Researcher: The target is an ACT domain-containing protein from an unclassified Phenylobacterium: MADGVLPPAGPARRTFLIEAHPRGDAVLRVLGPFAVQGADIVTIESEQTPARTSIRIEAAGLDAGVAQQLARRLRALPVVIGVGLGWRALA

The starting binder is a nanobody, numbered sequentially rather than by an antibody scheme: DVQLVESGGGLVHPGGSLRLSCAASGRTSSLLTMGWFRQAPGKDREFVAAIILITGSAYYADSVQGRFTISRDNDKNSVYLQMNSLKPEDTAVYYCAARRAGRISLLPEDYDYWGRGTQVTVSS

Predicted starting complex, target first:
Amino acid sequence: MADGVLPPAGPARRTFLIEAHPRGDAVLRVLGPFAVQGADIVTIESEQTPARTSIRIEAAGLDAGVAQQLARRLRALPVVIGVGLGWRALA
Amino acid sequence: DVQLVESGGGLVHPGGSLRLSCAASGRTSSLLTMGWFRQAPGKDREFVAAIILITGSAYYADSVQGRFTISRDNDKNSVYLQMNSLKPEDTAVYYCAARRAGRISLLPEDYDYWGRGTQVTVSS
Repeated sequence: MADGVLPPAGPARRTFLIEAHPRGDAVLRVLGPFAVQGADIVTIESEQTPARTSIRIEAAGLDAGVAQQLARRLRALPVVIGVGLGWRALA
Repeated sequence: DVQLVESGGGLVHPGGSLRLSCAASGRTSSLLTMGWFRQAPGKDREFVAAIILITGSAYYADSVQGRFTISRDNDKNSVYLQMNSLKPEDTAVYYCAARRAGRISLLPEDYDYWGRGTQVTVSS
């Protein structure tokens, strides 16, 4: 599979890269919007440092428009510094 | 030490395409993630795309989804950014960046090495 292939529209898995302020409950606060949306979370990874919490969430079943709306809602959270939306090339 | 050299920038009309290249040299075996940031006049440097070199996993900013593709050529220690359907708001200096960690970051301060940048201008 070619690296860097553009994602198709449709049910592909989408990756949210989230940088948050370092709070003990940052992951919980970030998960709320996914739960409200009913998103199928496939993986969650986080790393907390004194400077911030970095969170990667992979979700399935989100079309492009819904994923963009979810990213916008995440950016509105006070705990969130930034959100990137992406996908992985197949290995 | 590591050096990153960008190429492929230029002037293009809206709707056009450009392909940026970034060649890494020096102690490149320590690099695990490479990517692109851009800085438009009067704005902060912003994340565009990055790729984890070992797995090929690619990540993109919202603003370029569906239009830009990042790819790698590990034999040449290079990454590329294919930019299609270019818009005036894509006008910026594009910087290649690399880090020794195998995770993507949106924050410029997490990247260990930077190129000099290549200008991309999209105008009618």

Where does it sit?

Modeller: Mostly against the target's strands. Binder CDR2 meets target T15, L17 and R88, framework residues reach W87 and R75, and CDR3 contacts L17, G82 to G84, E47 and R52. All structures and binding effects here are computed, not measured.

Researcher: The first trial mutates CDR3. How does I104→R + L106→Y affect recognition?

Modeller: Predicted recognition suffers, and no reliable pose emerges. Binder I104 lies against target L17, and binder L106 against target G82, V83 and G84. Added polarity may suit these contacts poorly, but neither mutation is isolated.

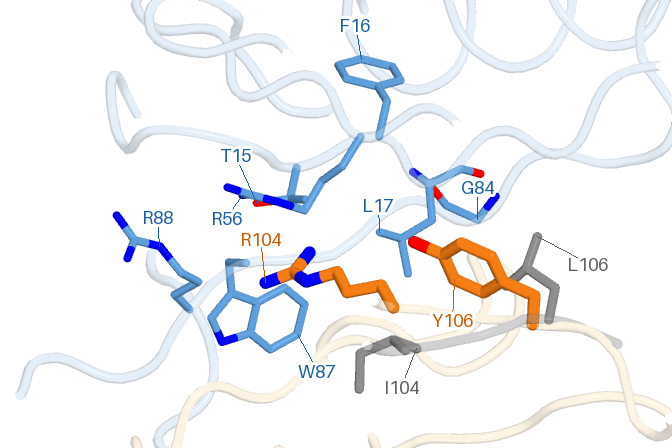
I104→R + L106→Y overlaid on the earlier pose near target L17 and G84, with old side chains gray, new ones orange and target residues blue. In every panel, a dashed line is a polar contact in that particular model; the discussion ignores those that don't recur across predictions.

Researcher: Is S57→W + Y59→S, in CDR2, affinity-enhancing, affinity-reducing or neutral?

Modeller: Affinity-reducing, by prediction, with the binder's placement uncertain. Tryptophan adds bulk where serine meets target R88, while position 59 loses the ring covering target T15 and L17. Either could be responsible.

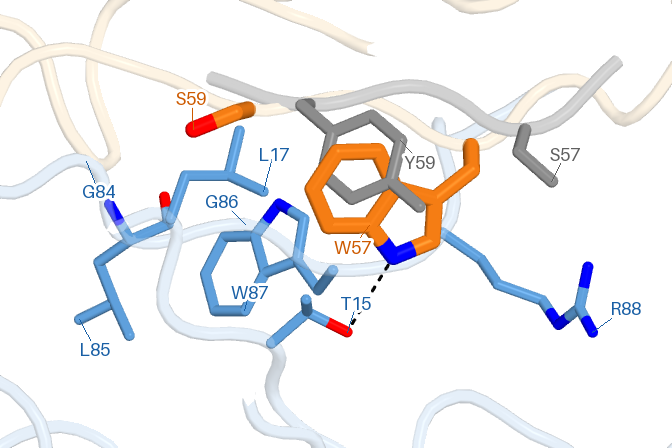
S57→W + Y59→S near target T15, L17 and R88.

Researcher: Label I104→T + L107→W, in CDR3, as gain, loss or neutral.

Modeller: A predicted loss, without a dependable pose. Threonine offers target L17 less hydrophobic surface, and tryptophan may crowd target R52, where the leucine rests. The starting design remains the incumbent, the best so far.

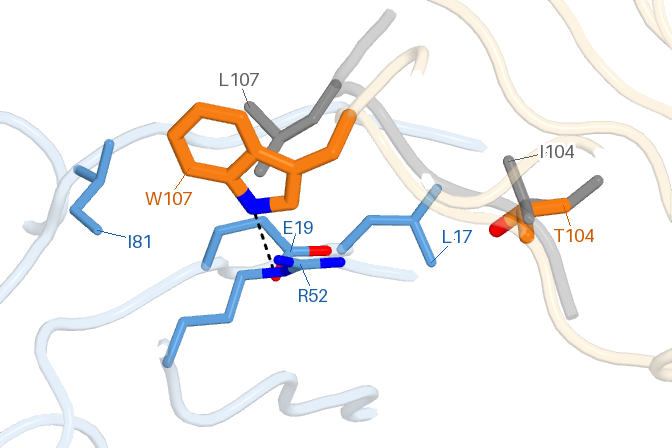
I104→T + L107→W near target L17 and R52.

Researcher: Does L106→F alone show enhanced affinity over the incumbent?

Modeller: Yes, enhanced in the model, and it becomes the incumbent. The ring keeps leucine's contacts with target G82 to G84 and also reaches L17. The pose shifts too: binder Y59 leaves target L17 and hydrogen-bonds to R56, binder Y60 pairs backbones with target W87, and binder D62 loses its salt bridge to target R75. The benefit may therefore extend beyond the ring.

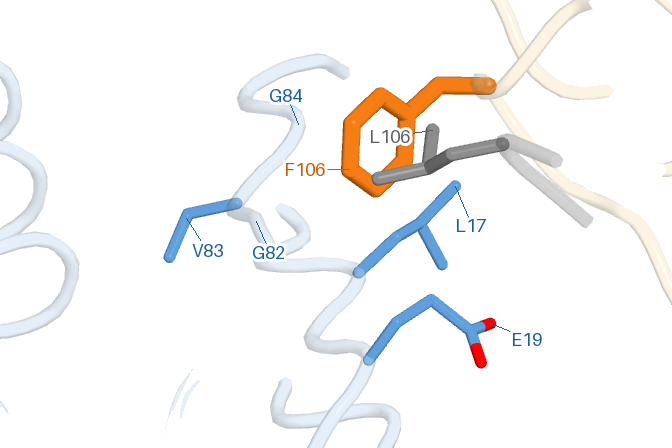
L106→F near target L17 and G82 to G84.

Researcher: After F106→G, is binding more or less avid?

Modeller: Much less avid, the prediction suggests, and no clear pose survives. Glycine removes the side chain covering target L17 and G82 to G84, and may also loosen the loop.

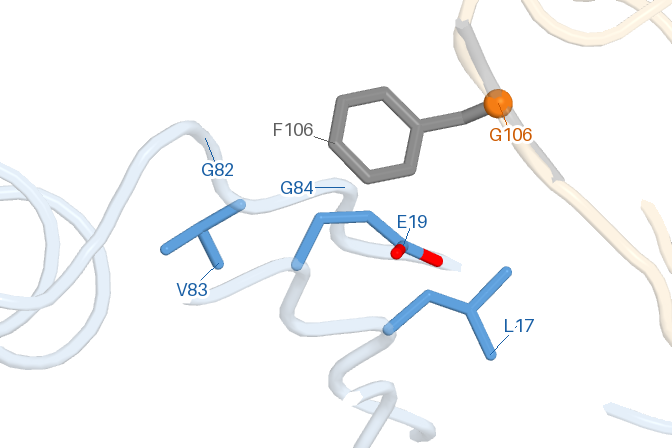
F106→G overlaid on the earlier pose near target L17 and G82 to G84.

Researcher: What does R103→H + F106→M, both in CDR3, do to recognition?

Modeller: Computed recognition suffers badly, leaving the docking unresolved. In the incumbent, binder R103 forms a salt bridge with target E19 and touches S54. Shorter, mostly uncharged histidine is a poor substitute, but the ring at 106 disappears too, so the cause is ambiguous.

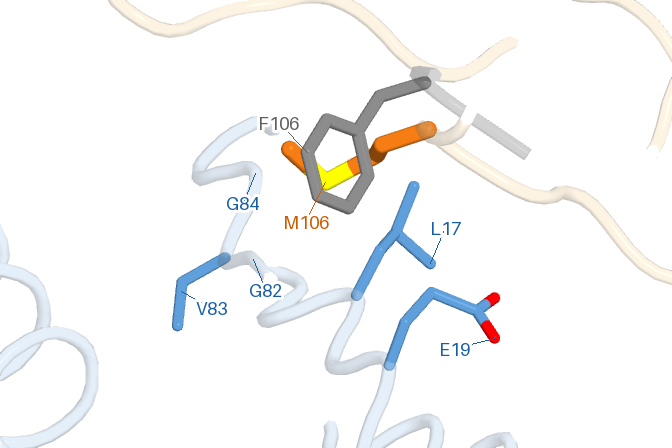
F106→M near target L17, E19 and G82 to G84.

Researcher: How would you classify S57→Q?

Modeller: Neutral for predicted affinity, so the incumbent stays. Serine only grazes target R88, whereas glutamine rests against it and hydrogen-bonds to the backbone of target A89. Those added contacts bring no evident advantage.

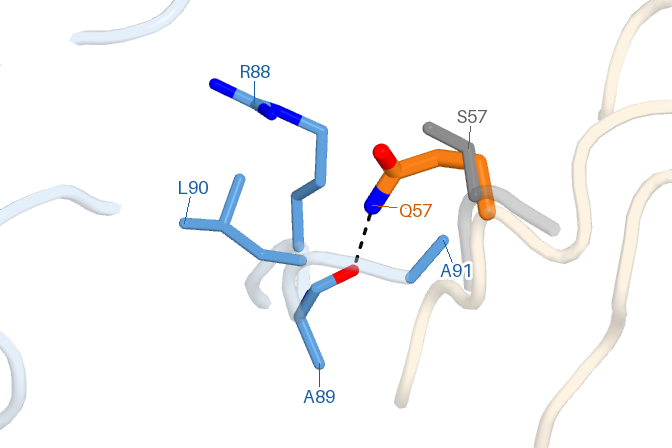
S57→Q near target R88 and A89.

Researcher: Is Y59→G a gain, a loss or neutral?

Modeller: A large predicted loss, with no convincing arrangement of the complex. The tyrosine lies against target T15, R56 and R88 and hydrogen-bonds to R56. Glycine supplies none of that, which suggests this side chain anchors CDR2.

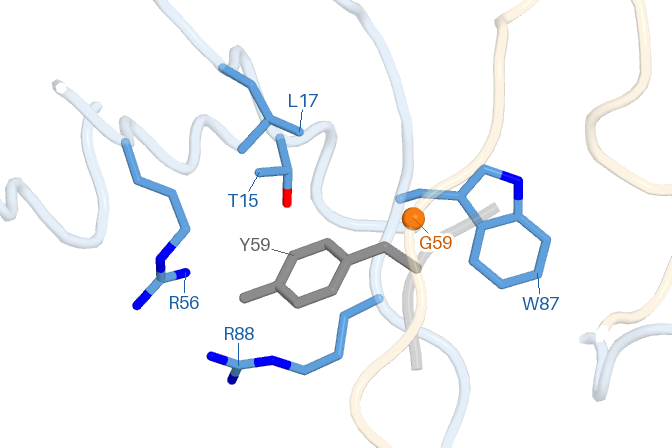
Y59→G near target T15, R56 and R88.

Researcher: Does D110→G, in CDR3, improve on the incumbent's affinity?

Modeller: No, modelled affinity is greatly diminished, and the pose becomes uncertain. The aspartate forms a salt bridge with target R52 while sitting near the like-charged target E19. Relieving that repulsion apparently cannot repay the lost bridge or the added flexibility.

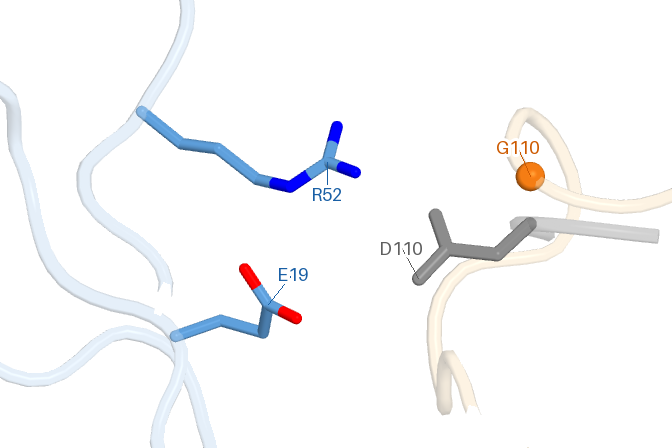
D110→G near target E19 and R52.

Researcher: With T33→S + F106→L, does the binder hold on more or less avidly?

Modeller: Less avidly, as computed. Position 33, in CDR1, has no lasting target contact either way. Leucine at 106 touches target E19, G82 and V83 but misses L17 and G84. The pose moves, and binder A58 replaces Y60 in pairing with the backbone of target W87. This fits the earlier preference for phenylalanine over leucine, though T33→S may contribute.

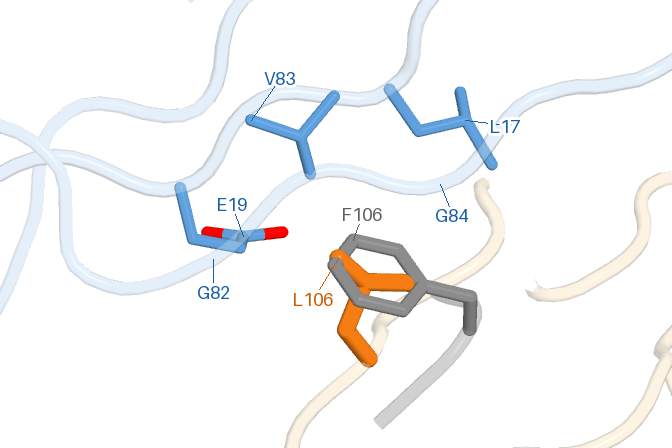
F106→L near target L17, E19, G82 and V83.

Researcher: How does recognition respond to F106→Y + L107→S?

Modeller: It is predicted to suffer severely, and the binder cannot be placed reliably. Tyrosine adds a hydroxyl to the ring lying over target L17 and G82 to G84, while serine removes leucine's packing against target E19. Their effects cannot be separated.

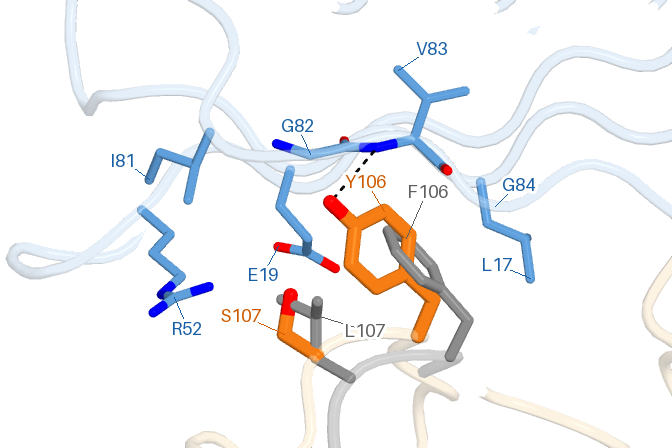
F106→Y + L107→S near target L17, E19 and G82 to G84.

Researcher: Which affinity class does I104→F fall into?

Modeller: Strongly affinity-reducing in the model, with no trustworthy pose. Isoleucine sits against target L17. Phenylalanine is also hydrophobic, so shape is the likelier problem.

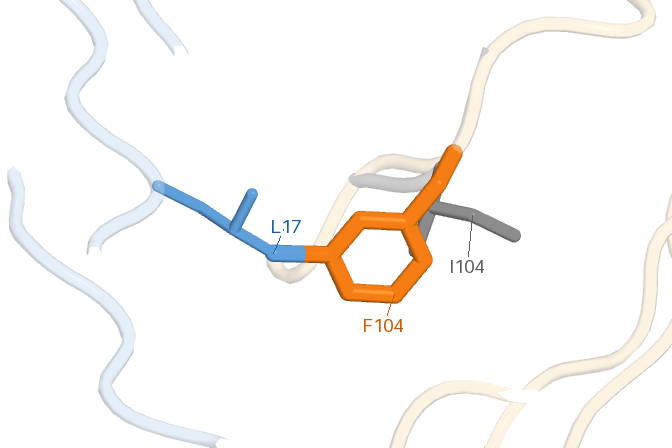
I104→F near target L17.

Researcher: Gain, loss or neutral for S105→K + F106→A, in CDR3?

Modeller: A large predicted gain, giving a new incumbent. Serine hardly reaches target E19, but lysine lies along it, forms a salt bridge with it and hydrogen-bonds to target S54, despite the positive R52 nearby. Alanine keeps only the contact with target L17. Meanwhile binder Y59 leaves target R56, regains L17 and hydrogen-bonds to the backbones of T15 and G84. Lysine may supply the grip and alanine the room to resettle, but neither is tried alone.

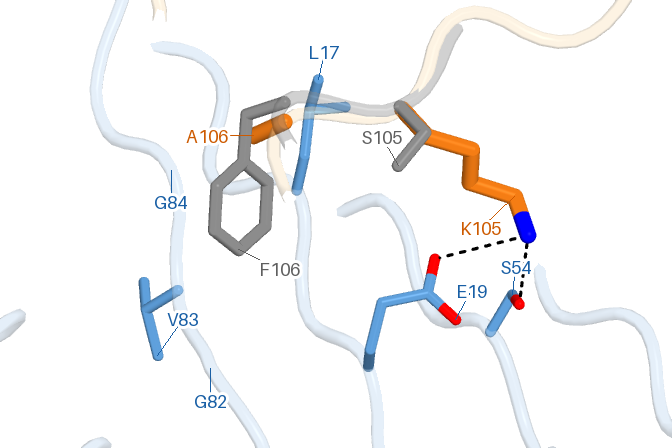
S105→K + F106→A near target L17, E19 and S54.

Researcher: Is affinity enhanced over that incumbent by E109→Q, also in CDR3?

Modeller: Yes, predicted affinity rises, and this mutation is carried forward too. Glutamate's salt bridge with target R52 gives way to glancing contacts with R52 and I81. The contacts do not explain the improvement.

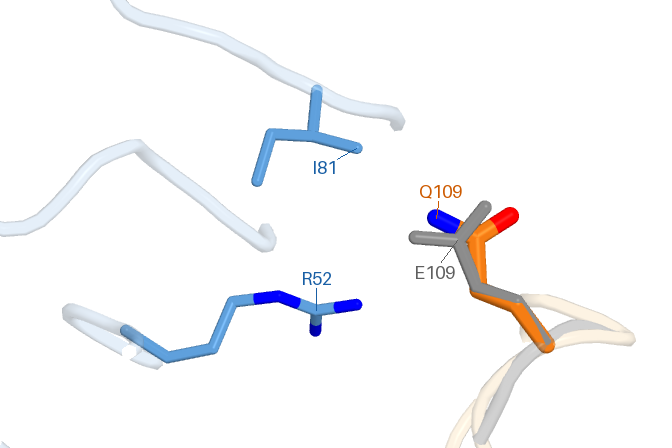
E109→Q near target R52 and I81.

Researcher: Does R103→S make binding more or less avid?

Modeller: Less avid, going by the prediction. The arginine now pairs with target E47, and serine makes no persistent contact. Binder K105 is no longer close to target R52, but that relief seems not to offset the missing salt bridge.

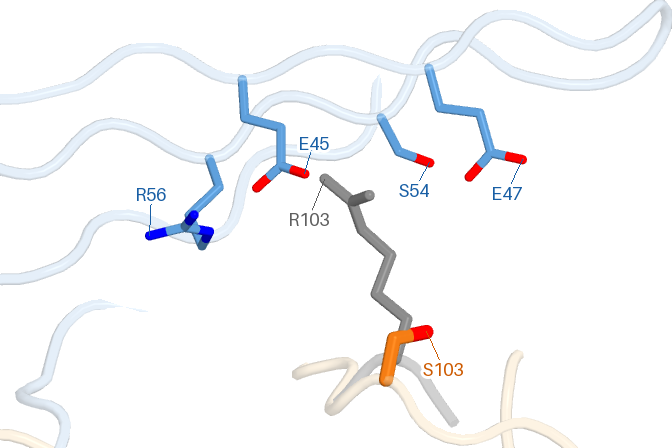
R103→S near target E45, E47 and R56.

Researcher: What happens to recognition with G56→S + A58→E, in CDR2?

Modeller: Modelled recognition declines. Position 56 still just brushes target A91, and position 58 keeps its backbone hydrogen bond with target A89. Binder Y60 loses contact with that alanine, however, so one or both mutations may disturb the local fit.

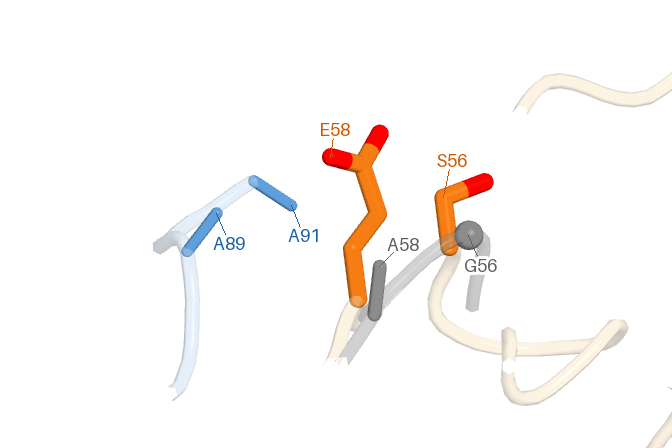
G56→S + A58→E near target A89 and A91.

Researcher: How do you classify Y59→L?

Modeller: Sharply affinity-reducing, by prediction. Leucine still touches target T15 and L17, but loses tyrosine's packing against G86, W87 and R88 and its hydrogen bonds to the backbones of T15, G84 and G86. Binder L107 also leaves target I81. Hydrophobicity alone seems insufficient at 59.

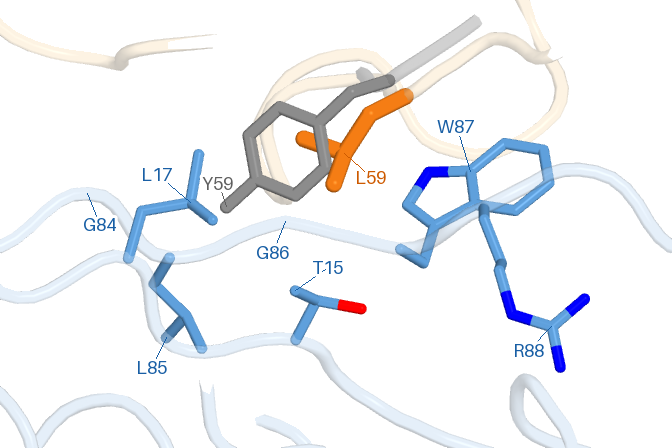
Y59→L near target T15, L17 and G84 to R88.

Researcher: What label does A58→Y get?

Modeller: A computed loss. The ring touches target A89, but the backbone hydrogen bond to that residue goes, as does binder Y60's contact with it. As with glutamate, a larger side chain may unsettle this close approach.

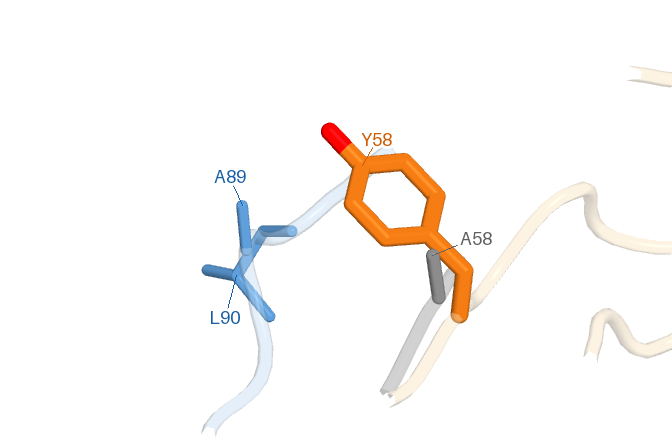
A58→Y near target A89 and L90.

Researcher: Which design is best overall?

Modeller: The one carrying S105→K + L106→A + E109→Q relative to the start. It is predicted to bind far better, with a confidently modelled interface: DVQLVESGGGLVHPGGSLRLSCAASGRTSSLLTMGWFRQAPGKDREFVAAIILITGSAYYADSVQGRFTISRDNDKNSVYLQMNSLKPEDTAVYYCAARRAGRIKALPQDYDYWGRGTQVTVSS

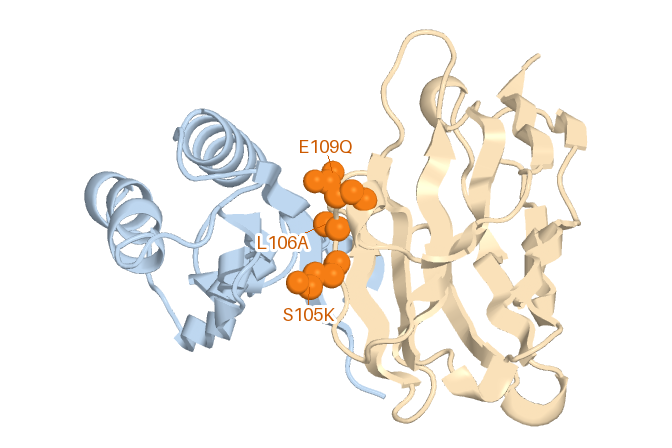
The final complex, with the target pale blue, the binder pale orange and side chains that differ from the start as orange spheres.

Researcher: What does this target want from a binder?

Modeller: The predictions favor backbone pairing along its strands, from binder A58, Y60 and D62 to target A89, W87 and L85, with D62 also forming a salt bridge to target R14. They favor tyrosine at binder 59, for packing and hydrogen bonding together, and a small residue at 58.

In CDR3, they favor complementary charges: binder R103 for target E47, K105 for E19 and D110 for R52, with neutral glutamine at 109. Binder 104 and 107 fare best as isoleucine and leucine, although 107 is never changed alone. Position 106 seems to depend on context, with phenylalanine preferred beside S105 and alanine working alongside K105.

They disfavor glycine at binder 59, 106 or 110, leucine at 59, serine at 103, and aromatic bulk at 58 or 104.